# Fitting a minibinder to a Sharpea haloacid dehalogenase superfamily protein

A protein surface that mixes charged and nonpolar side chains poses a chemical problem. Covering its hydrocarbon is generally favorable, but its polar groups need new partners for the water they lose. Our target, a haloacid dehalogenase superfamily protein of subfamily IA, variant 3, from Sharpea, presents such a surface to a helical minibinder of 69 residues.

Target sequence, possibly one domain of the protein: MKGAIFDVDGTLLDSMAIWTKADTIYLARHNIIATEELSRLFFNMTLEKSIAYMHDELHIPDSPALIKHDLLKIVEDFYEHEVELKDHMYDIIQKFKAKHIPMVIATSNTKSIIEKALSRLNVMDDFTYILTCDEAGVDKTTPAIYLKAAYYTNSSPSDTFVFEDALHGASSAKEGGFKVVGVFDDYSKDYKHDLMAIADYYLESDEDYQHFLEDI

Starting binder: VDYEALLDELERTDDPMAVFERARAALSEEEYREFGARLDRALRRGRLDYDEVFNEGADEARRRRARRR

The predicted pose of the binder on its target:
């Protein structure tokens, strides 16, 4: 293998729970305790429906636009100050670094937020490039972002790993001819078996990661 | 407080988060809520584009979660 492309949220970073945390933090500022039932309700809503509920049903006095801003600021602060690498991802980064395998990010997230997180985690310099969907002008429903990211690894798809936790991104990478490394995340667990079926590797247990590290 | 200037700045900026945070730091709680109300009206009337104002990048994790349904 001659290159590696990483998804960020739910793959490289343990970040998928942030929207539940953001709801809890925001509501606490308004002296509202986010009960388990309320958190489950918001989990099943779009962001816009959650904001409408907070405004209309919970009677938060801020306008919907300000509710949205405050939630997004809490999310941004989490990436800058708190988010951690997913278990074993540091070991994978170090293994590829030792083998001189270039590493690139392909993300739907904002470059500046990801750079802040990776800099604080002392792994920013290990990535040759951060390619965003916005910069690439595409999303993850086709192979296009992964093919563009492979320009920065200077490797063919068949010699390039793509790390993904999301079935649709992993399926797109597989369609592009990449070697897919599926990564377990609690927020995508409903698609685990579908992801395992298309992935060349699937990483969940400590043993899965150990076998992967021995194979590469 | 020049609320119109804040809305004009939001129309033109490539960093809306910075505009909100400067307003929060400079305005009283009451003034900030008035800014929010004016912003909501501007969004409803189409003066400001919702997706541009909120710079949707940080929202992607929630959108991916919602799309898995």
């Amino acid at each position: 293998m001659k290159g590696a492309i990483f998804d960020v949220d739910g793959t490289l970073l343990d970040s998928m729970a942030i929207w539940t945390k953001a709801d809890t933090i925001y509501l606490a500022r308004h002296n509202i305790i986010a009960t388990e039932e309320l958190s489950r309700l918001f989990f099943n809503m779009t962001l816009e429906k959650s904001i409408a509920y907070m405004h209309d049903e919970l009677h938060i006095p801020d306008s919907p636009a300000l509710i949205k801003h405050d939630l997004l600021k809490i999310v941004e602060d989490f990436y800058e100050h708190e988010v951690e690498l997913k278990d074993h991802m540091y070991d994978i980064i170090q293994k590829f670094k030792a083998k001189h395998i270039p590493m690139v990010i392909a993300t739907s997230n904002t470059k500046s937020i990801i750079e802040k997180a990776l800099s604080r985690l002392n792994v920013m310099d290990d990535f040759t490039y951060i390619l965003t969907c916005d910069e690439a002008g595409v999303d993850k429903t086709t192979p296009a972002i992964y093919l563009k990211a492979a320009y920065y690894t200077n490797s063919s798809p068949s010699d390039t790993f793509v790390f993904e936790d999301a079935l649709h991104g992993a399926s797109s990478a597989k369609e592009g001819g990449f070697k897919v490394v599926g990564v377990f995340d609690d927020y995508s667990k409903d698609y685990k078996h579908d992801l395992m079926a298309i992935a060349d590797y699937y990483l969940e247990s400590d043993e899965d990661y150990q076998h992967f590290l021995e194979d590469i | 407080v020049d609320y119109e200037a804040l809305l004009d700045e939001l129309e033109r900026t490539d960093d809306p988060m910075a505009v909100f945070e400067r307003a929060r730091a400079a305005l009283s709680e009451e003034e900030y809520r008035e800014f929010g109300a004016r912003l909501d009206r501007a969004l409803r009337r189409g003066r400001l584009d919702y997706d541009e104002v909120f710079n949707e990048g940080a929202d992607e994790a929630r959108r991916r979660r919602a799309r898995r349904r």

All the structures here, and every gain, loss or neutral effect, are computational estimates rather than measurements. Each mutant is built on the running best, initially the starting binder, and compared with it. Mutations always refer to the binder.

## Along the target helix bearing Ala65 and Asp70

Should F54Y be made, recognition of the target is predicted to deteriorate sharply. Phe54, in binder helix 4, rests against target Ala65, Lys68, His69 and Leu72. With tyrosine, the binder cannot be placed reliably. The only addition is a hydroxyl, so the site may lack either room or a hydrogen-bond partner for it.

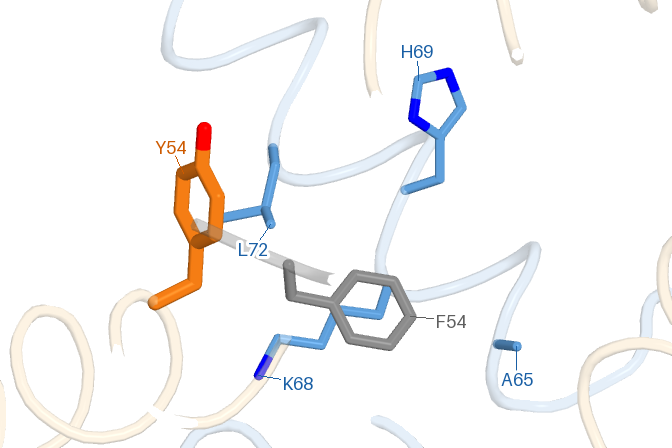
F54Y is overlaid on the earlier pose beside target Ala65, Lys68, His69 and Leu72, with the old side chain gray, the new one orange and target residues blue. Only one of the repeated predictions is pictured each time, with dashes for its possible hydrogen bonds; the text follows the consensus of the predictions, so the two can differ.

G36K is a large predicted loss for binding. Gly36, in binder helix 3, hydrogen-bonds through its backbone to target Ser63, whereas the lysine mutant yields no trustworthy complex. A backbone this close to the target probably leaves little space for a side chain.

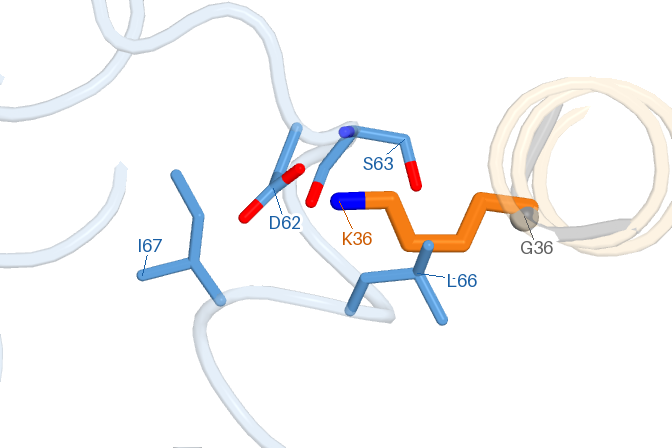
G36K is overlaid on the earlier pose near target Asp62, Ser63, Leu66 and Ile67.

If R24S is engineered into this binder, the target is expected to find it a much looser partner. Arg24, in binder helix 2, forms a salt bridge with target Asp70. The mutant has no dependable binding geometry, plausibly because serine has neither the reach nor the charge to replace that pairing. The starting binder remains the running best.

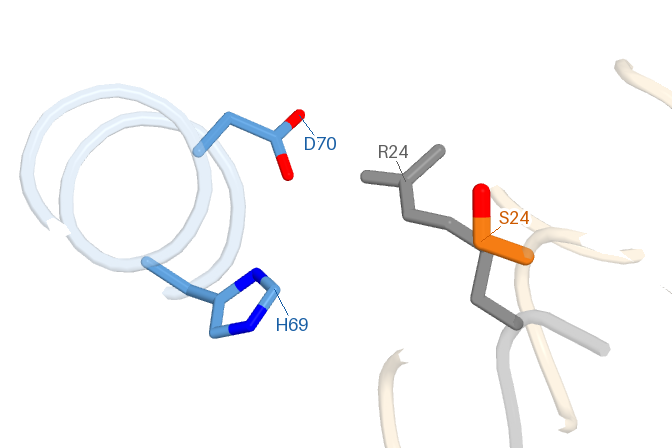
R24S is shown with target His69 and Asp70.

## Between target Trp19 and Leu72

Should D59F be made, modelled recognition of the target improves. Asp59, in binder helix 5, only grazes target Leu47 and Lys68, while phenylalanine settles against target Trp19, Leu47, Leu71 and Leu72. An aromatic ring likely suits this hydrophobic patch better than a carboxylate, which is costly to remove from water.

The binder also shifts: its Glu60 gains a hydrogen bond to the backbone of target Leu47, while its Glu21 and Tyr50 lose theirs to target His69 and Glu48, respectively. This mutant becomes the running best.

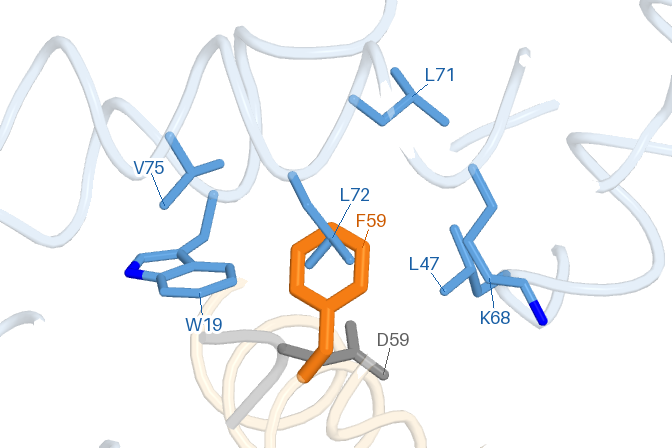
D59F is shown among target Trp19, Leu47, Lys68, Leu71, Leu72 and Val75.

## Binder helices 3 and 5 and the target's loops

R33M is predicted to be roughly binding-neutral. Arg33, in binder helix 3, touches target Pro61 and forms a salt bridge with target Asp62. Methionine lies against both without pairing charges, which suggests that the salt bridge brings little net benefit or that packing replaces it. The mutation is not kept.

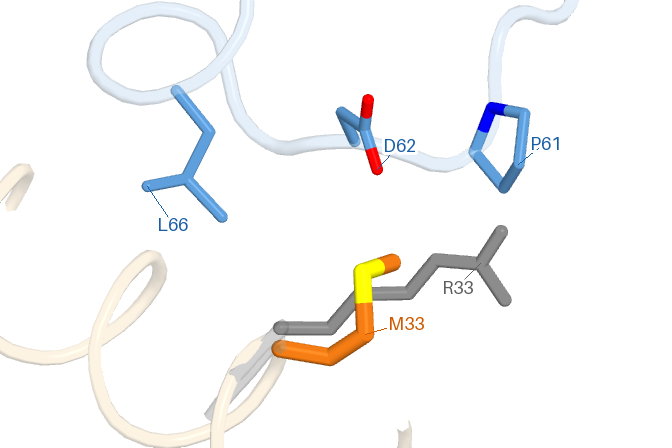
R33M is shown with target Pro61, Asp62 and Leu66.

If R62G is introduced, the target is expected to find the binder a looser partner. Arg62, in binder helix 5, contacts target Trp19 and Asn109 and hydrogen-bonds to target Asn109 and the Ser108 backbone. Glycine scarcely reaches target Met16 and Trp19, and binder Arg63 and Ala66 also lose contacts. The vacated space and glycine's poor helix propensity may both contribute.

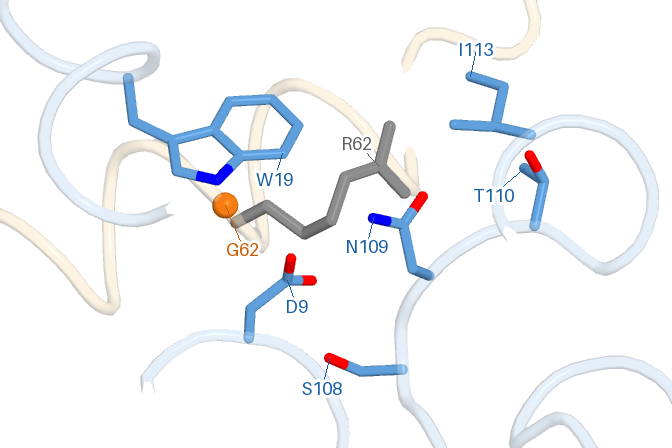
R62G is shown near target Asp9, Trp19, Ser108 and Asn109.

Should D40T be made, predicted recognition falls steeply. In the running best, Asp40 of binder helix 3 sits against target Pro64 and Ala65 and hydrogen-bonds to target Ser63 and the Ala65 backbone. No convincing pose emerges with threonine. A target helix begins here, and a carboxylate probably satisfies its exposed backbone amide better than a neutral, branched side chain can.

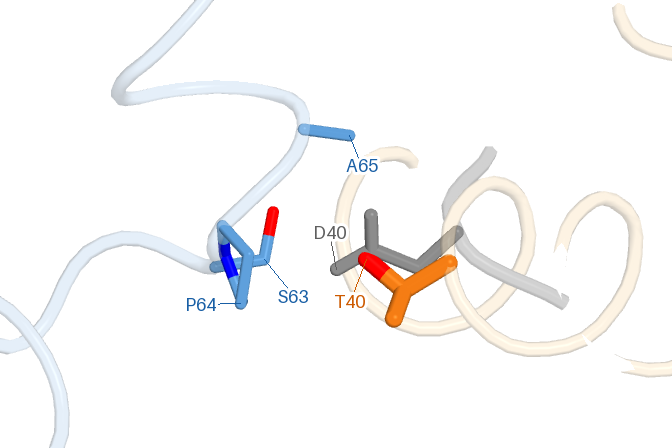
D40T is shown with target Ser63, Pro64 and Ala65.

R63E is a computed loss for binding. Arg63, in binder helix 5, forms a salt bridge with target Asp23, hydrogen-bonds to target Ser50 and the Met45 backbone, and leans on target Leu47. Glutamate instead touches target Thr46 and hydrogen-bonds to the Leu47 backbone, with the binder repositioned. These contacts apparently do not repay the cost of reversing a charge near an aspartate.

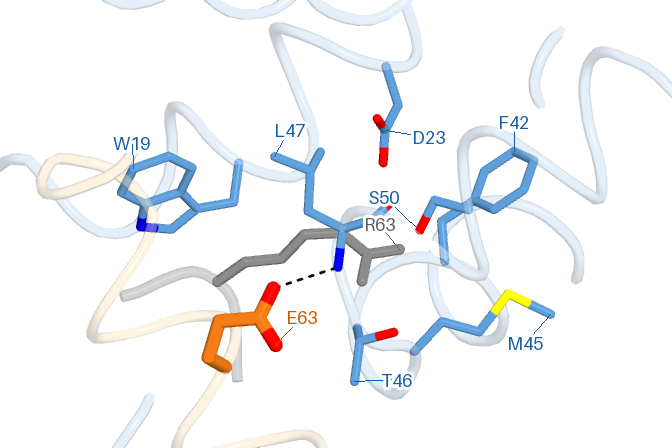
R63E is shown near target Asp23, Met45, Thr46, Leu47 and Ser50.

If A37Q is engineered in, the target is predicted to find an essentially unchanged partner. Alanine and glutamine at this position in binder helix 3 both merely brush target Ser63, so the added amide seems to find little to do. Binder Arg65 loses its salt bridge to target Asp7 without evident cost. The running best keeps alanine.

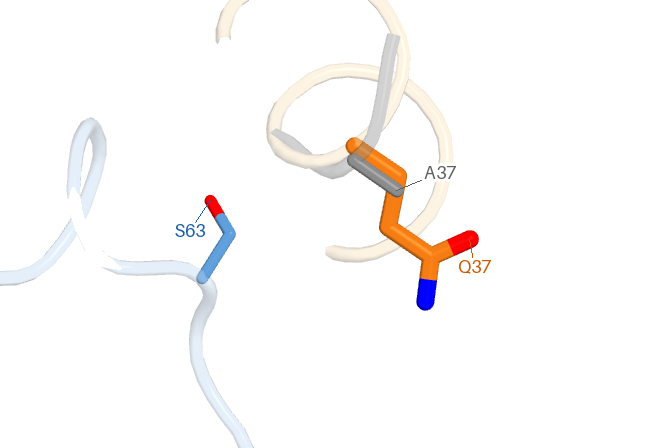
A37Q is shown beside target Ser63.

Should R33Q be made, recognition is expected to improve. In binder helix 3, glutamine hydrogen-bonds to target Asp62, replacing arginine's salt bridge to that residue and its contact with target Pro61. Since methionine makes little difference, removing the charge seems insufficient by itself. A neutral amide may keep a polar link at a lower desolvation cost than arginine. R33Q joins D59F in the running best.

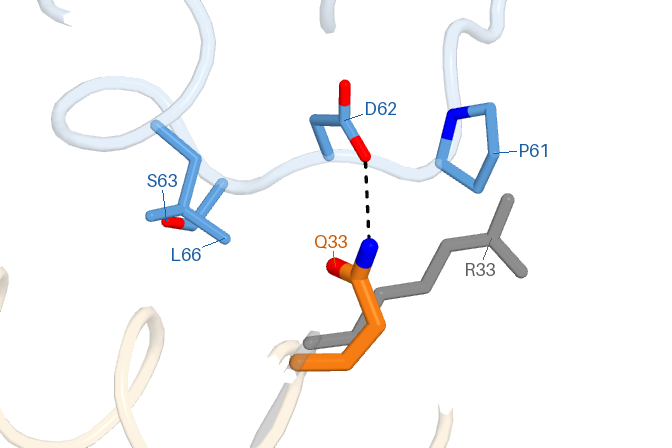
R33Q is shown with target Pro61, Asp62, Ser63 and Leu66.

G36L is a severe loss for modelled binding. Glycine lets the backbone of binder helix 3 hydrogen-bond to target Ser63, but with leucine the binder's placement becomes uncertain. A charged and a nonpolar replacement fare similarly, which points to bulk as the likely problem.

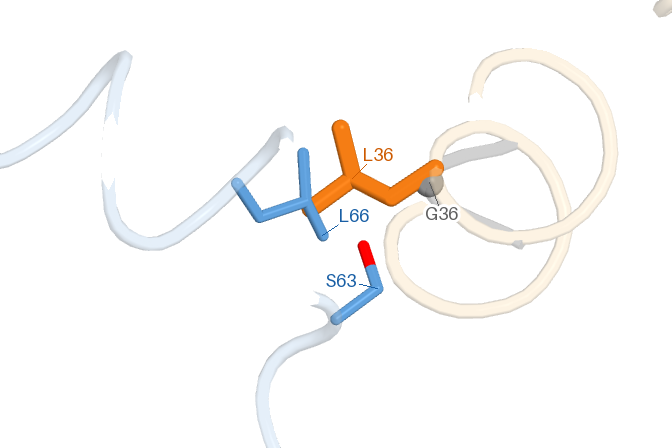
G36L is overlaid on the earlier pose beside target Ser63 and Leu66.

## Around target Met16 and Trp19

If R62M is built into the binder, the target is predicted to find it a tighter partner. Methionine in binder helix 5 gives up arginine's hydrogen bonds to target Ser108 and Asn109, stays against target Trp19 and Asn109, and adds contacts with target Asp9 and Met16. Binder Arg65 also regains its salt bridge to target Asp7. Read alongside R62G, this suggests that filling the space with a flexible, nonpolar chain matters more than those hydrogen bonds. R62M is carried forward.

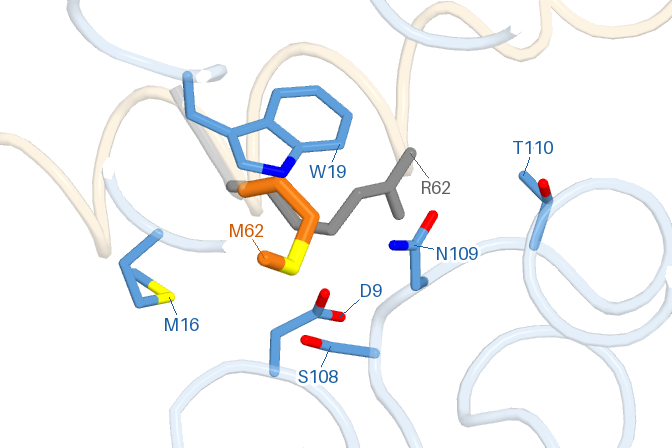
R62M is shown among target Asp9, Met16, Trp19, Ser108 and Asn109.

Should A66L be made, computed recognition deteriorates. Ala66, in binder helix 5, touches target Trp19, and leucine extends to target Met16, Thr20 and Tyr187 as well. Although contacts also appear elsewhere, binder Met62, Arg63 and Arg65 lose interactions with target Asn109, Leu47 and Asp7, respectively. The larger side chain may win its contacts by unsettling its neighbors, and alanine stays.

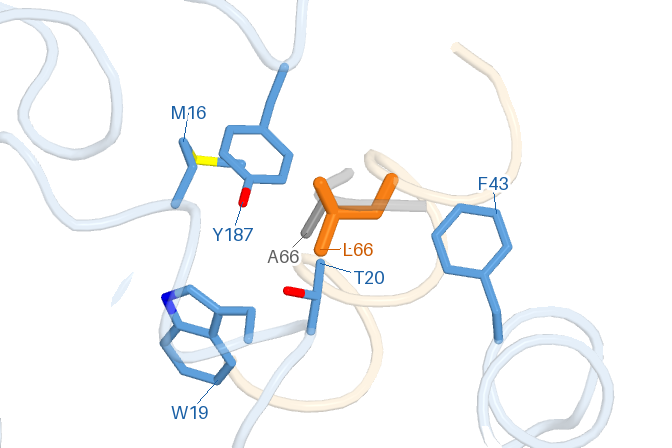
A66L is shown with target Met16, Trp19, Thr20, Phe43 and Tyr187.

## Binder helix 3 opposite target Ala65

L39V is a predicted gain for binding. Both leucine and valine rest on target Ala65, so the local contacts do not explain the result. Elsewhere, binder Glu21 recovers its hydrogen bond to target His69 and trades a salt bridge with target Lys73 for packing. The smaller side chain might let the helices settle differently. L39V enters the running best.

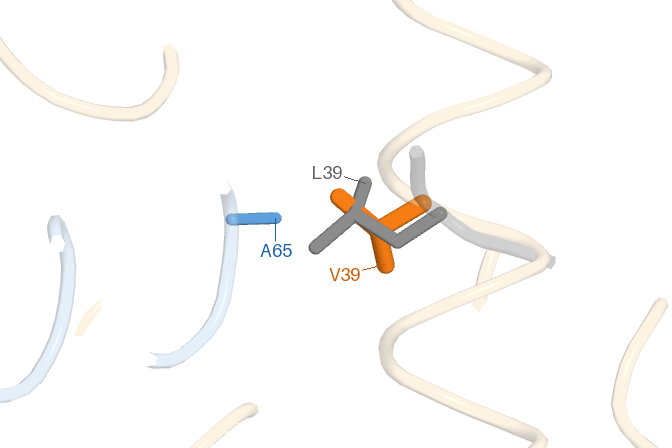
L39V is shown beside target Ala65.

If L43F is engineered in, the target is expected to find much the same partner. Binder Leu43 hardly meets target Ala65, and phenylalanine does no more. Extra hydrophobic surface presumably earns nothing without a surface to cover, and the mutation is not retained.

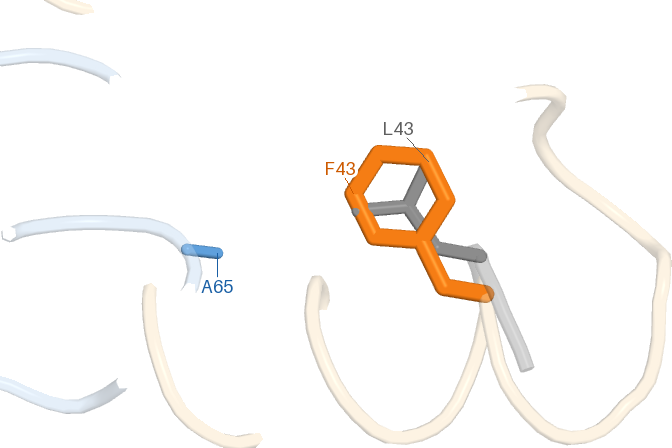
L43F is shown beside target Ala65.

Should D40L be made, recognition is predicted to deteriorate greatly. Leucine keeps only the contact with target Pro64, losing aspartate's packing on target Ala65 and its hydrogen bonds to target Ser63 and the Ala65 backbone. Leucine branches much as aspartate does, so this result, together with D40T, suggests that the carboxylate itself matters.

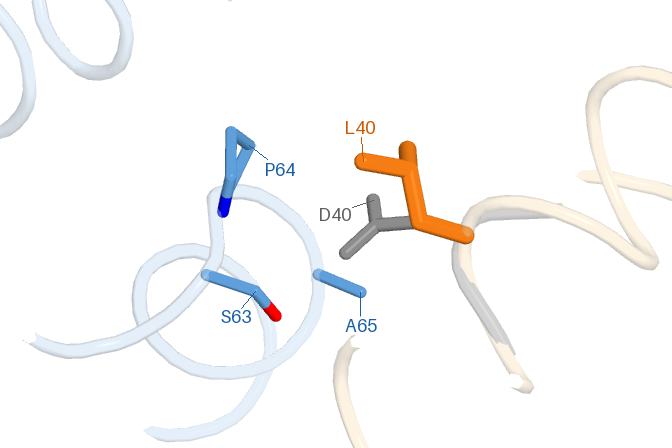
D40L is shown with target Ser63, Pro64 and Ala65.

## The interface as a whole

The best design overall is R33Q/L39V/D59F/R62M. It is predicted to bind far better than the starting binder, and its interface is modelled with confidence.

Final sequence: VDYEALLDELERTDDPMAVFERARAALSEEEYQEFGARVDRALRRGRLDYDEVFNEGAFEAMRRRARRR

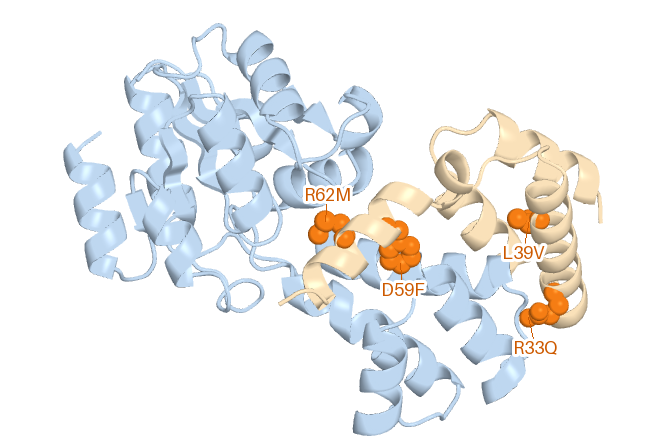
The whole final complex is shown with the target pale blue, the binder pale orange and the side chains that differ from the start as orange spheres.

Along the target helix that begins at Pro64, the predictions favor a close, specific fit. Binder Gly36 appears to allow the approach, binder Asp40 caps the helix, binder Arg24 pairs with target Asp70, and binder Phe54 supplies a nonpolar ring. Nearby, they prefer a neutral amide at binder position 33 and a compact valine at 39.

Around target Trp19, they favor hydrophobic side chains of suitable size: an aromatic ring at binder position 59, methionine at 62 and a small alanine at 66. Binder Arg63 supplies the positive charge opposite target Asp23.

The predictions argue against bulk at binder positions 36 and 66, a hydroxyl on the ring at 54, an empty space at 62, and removal or reversal of the charges at 24, 40 and 63. The larger side chains tried at the binder's peripheral positions 37 and 43 bring no predicted benefit.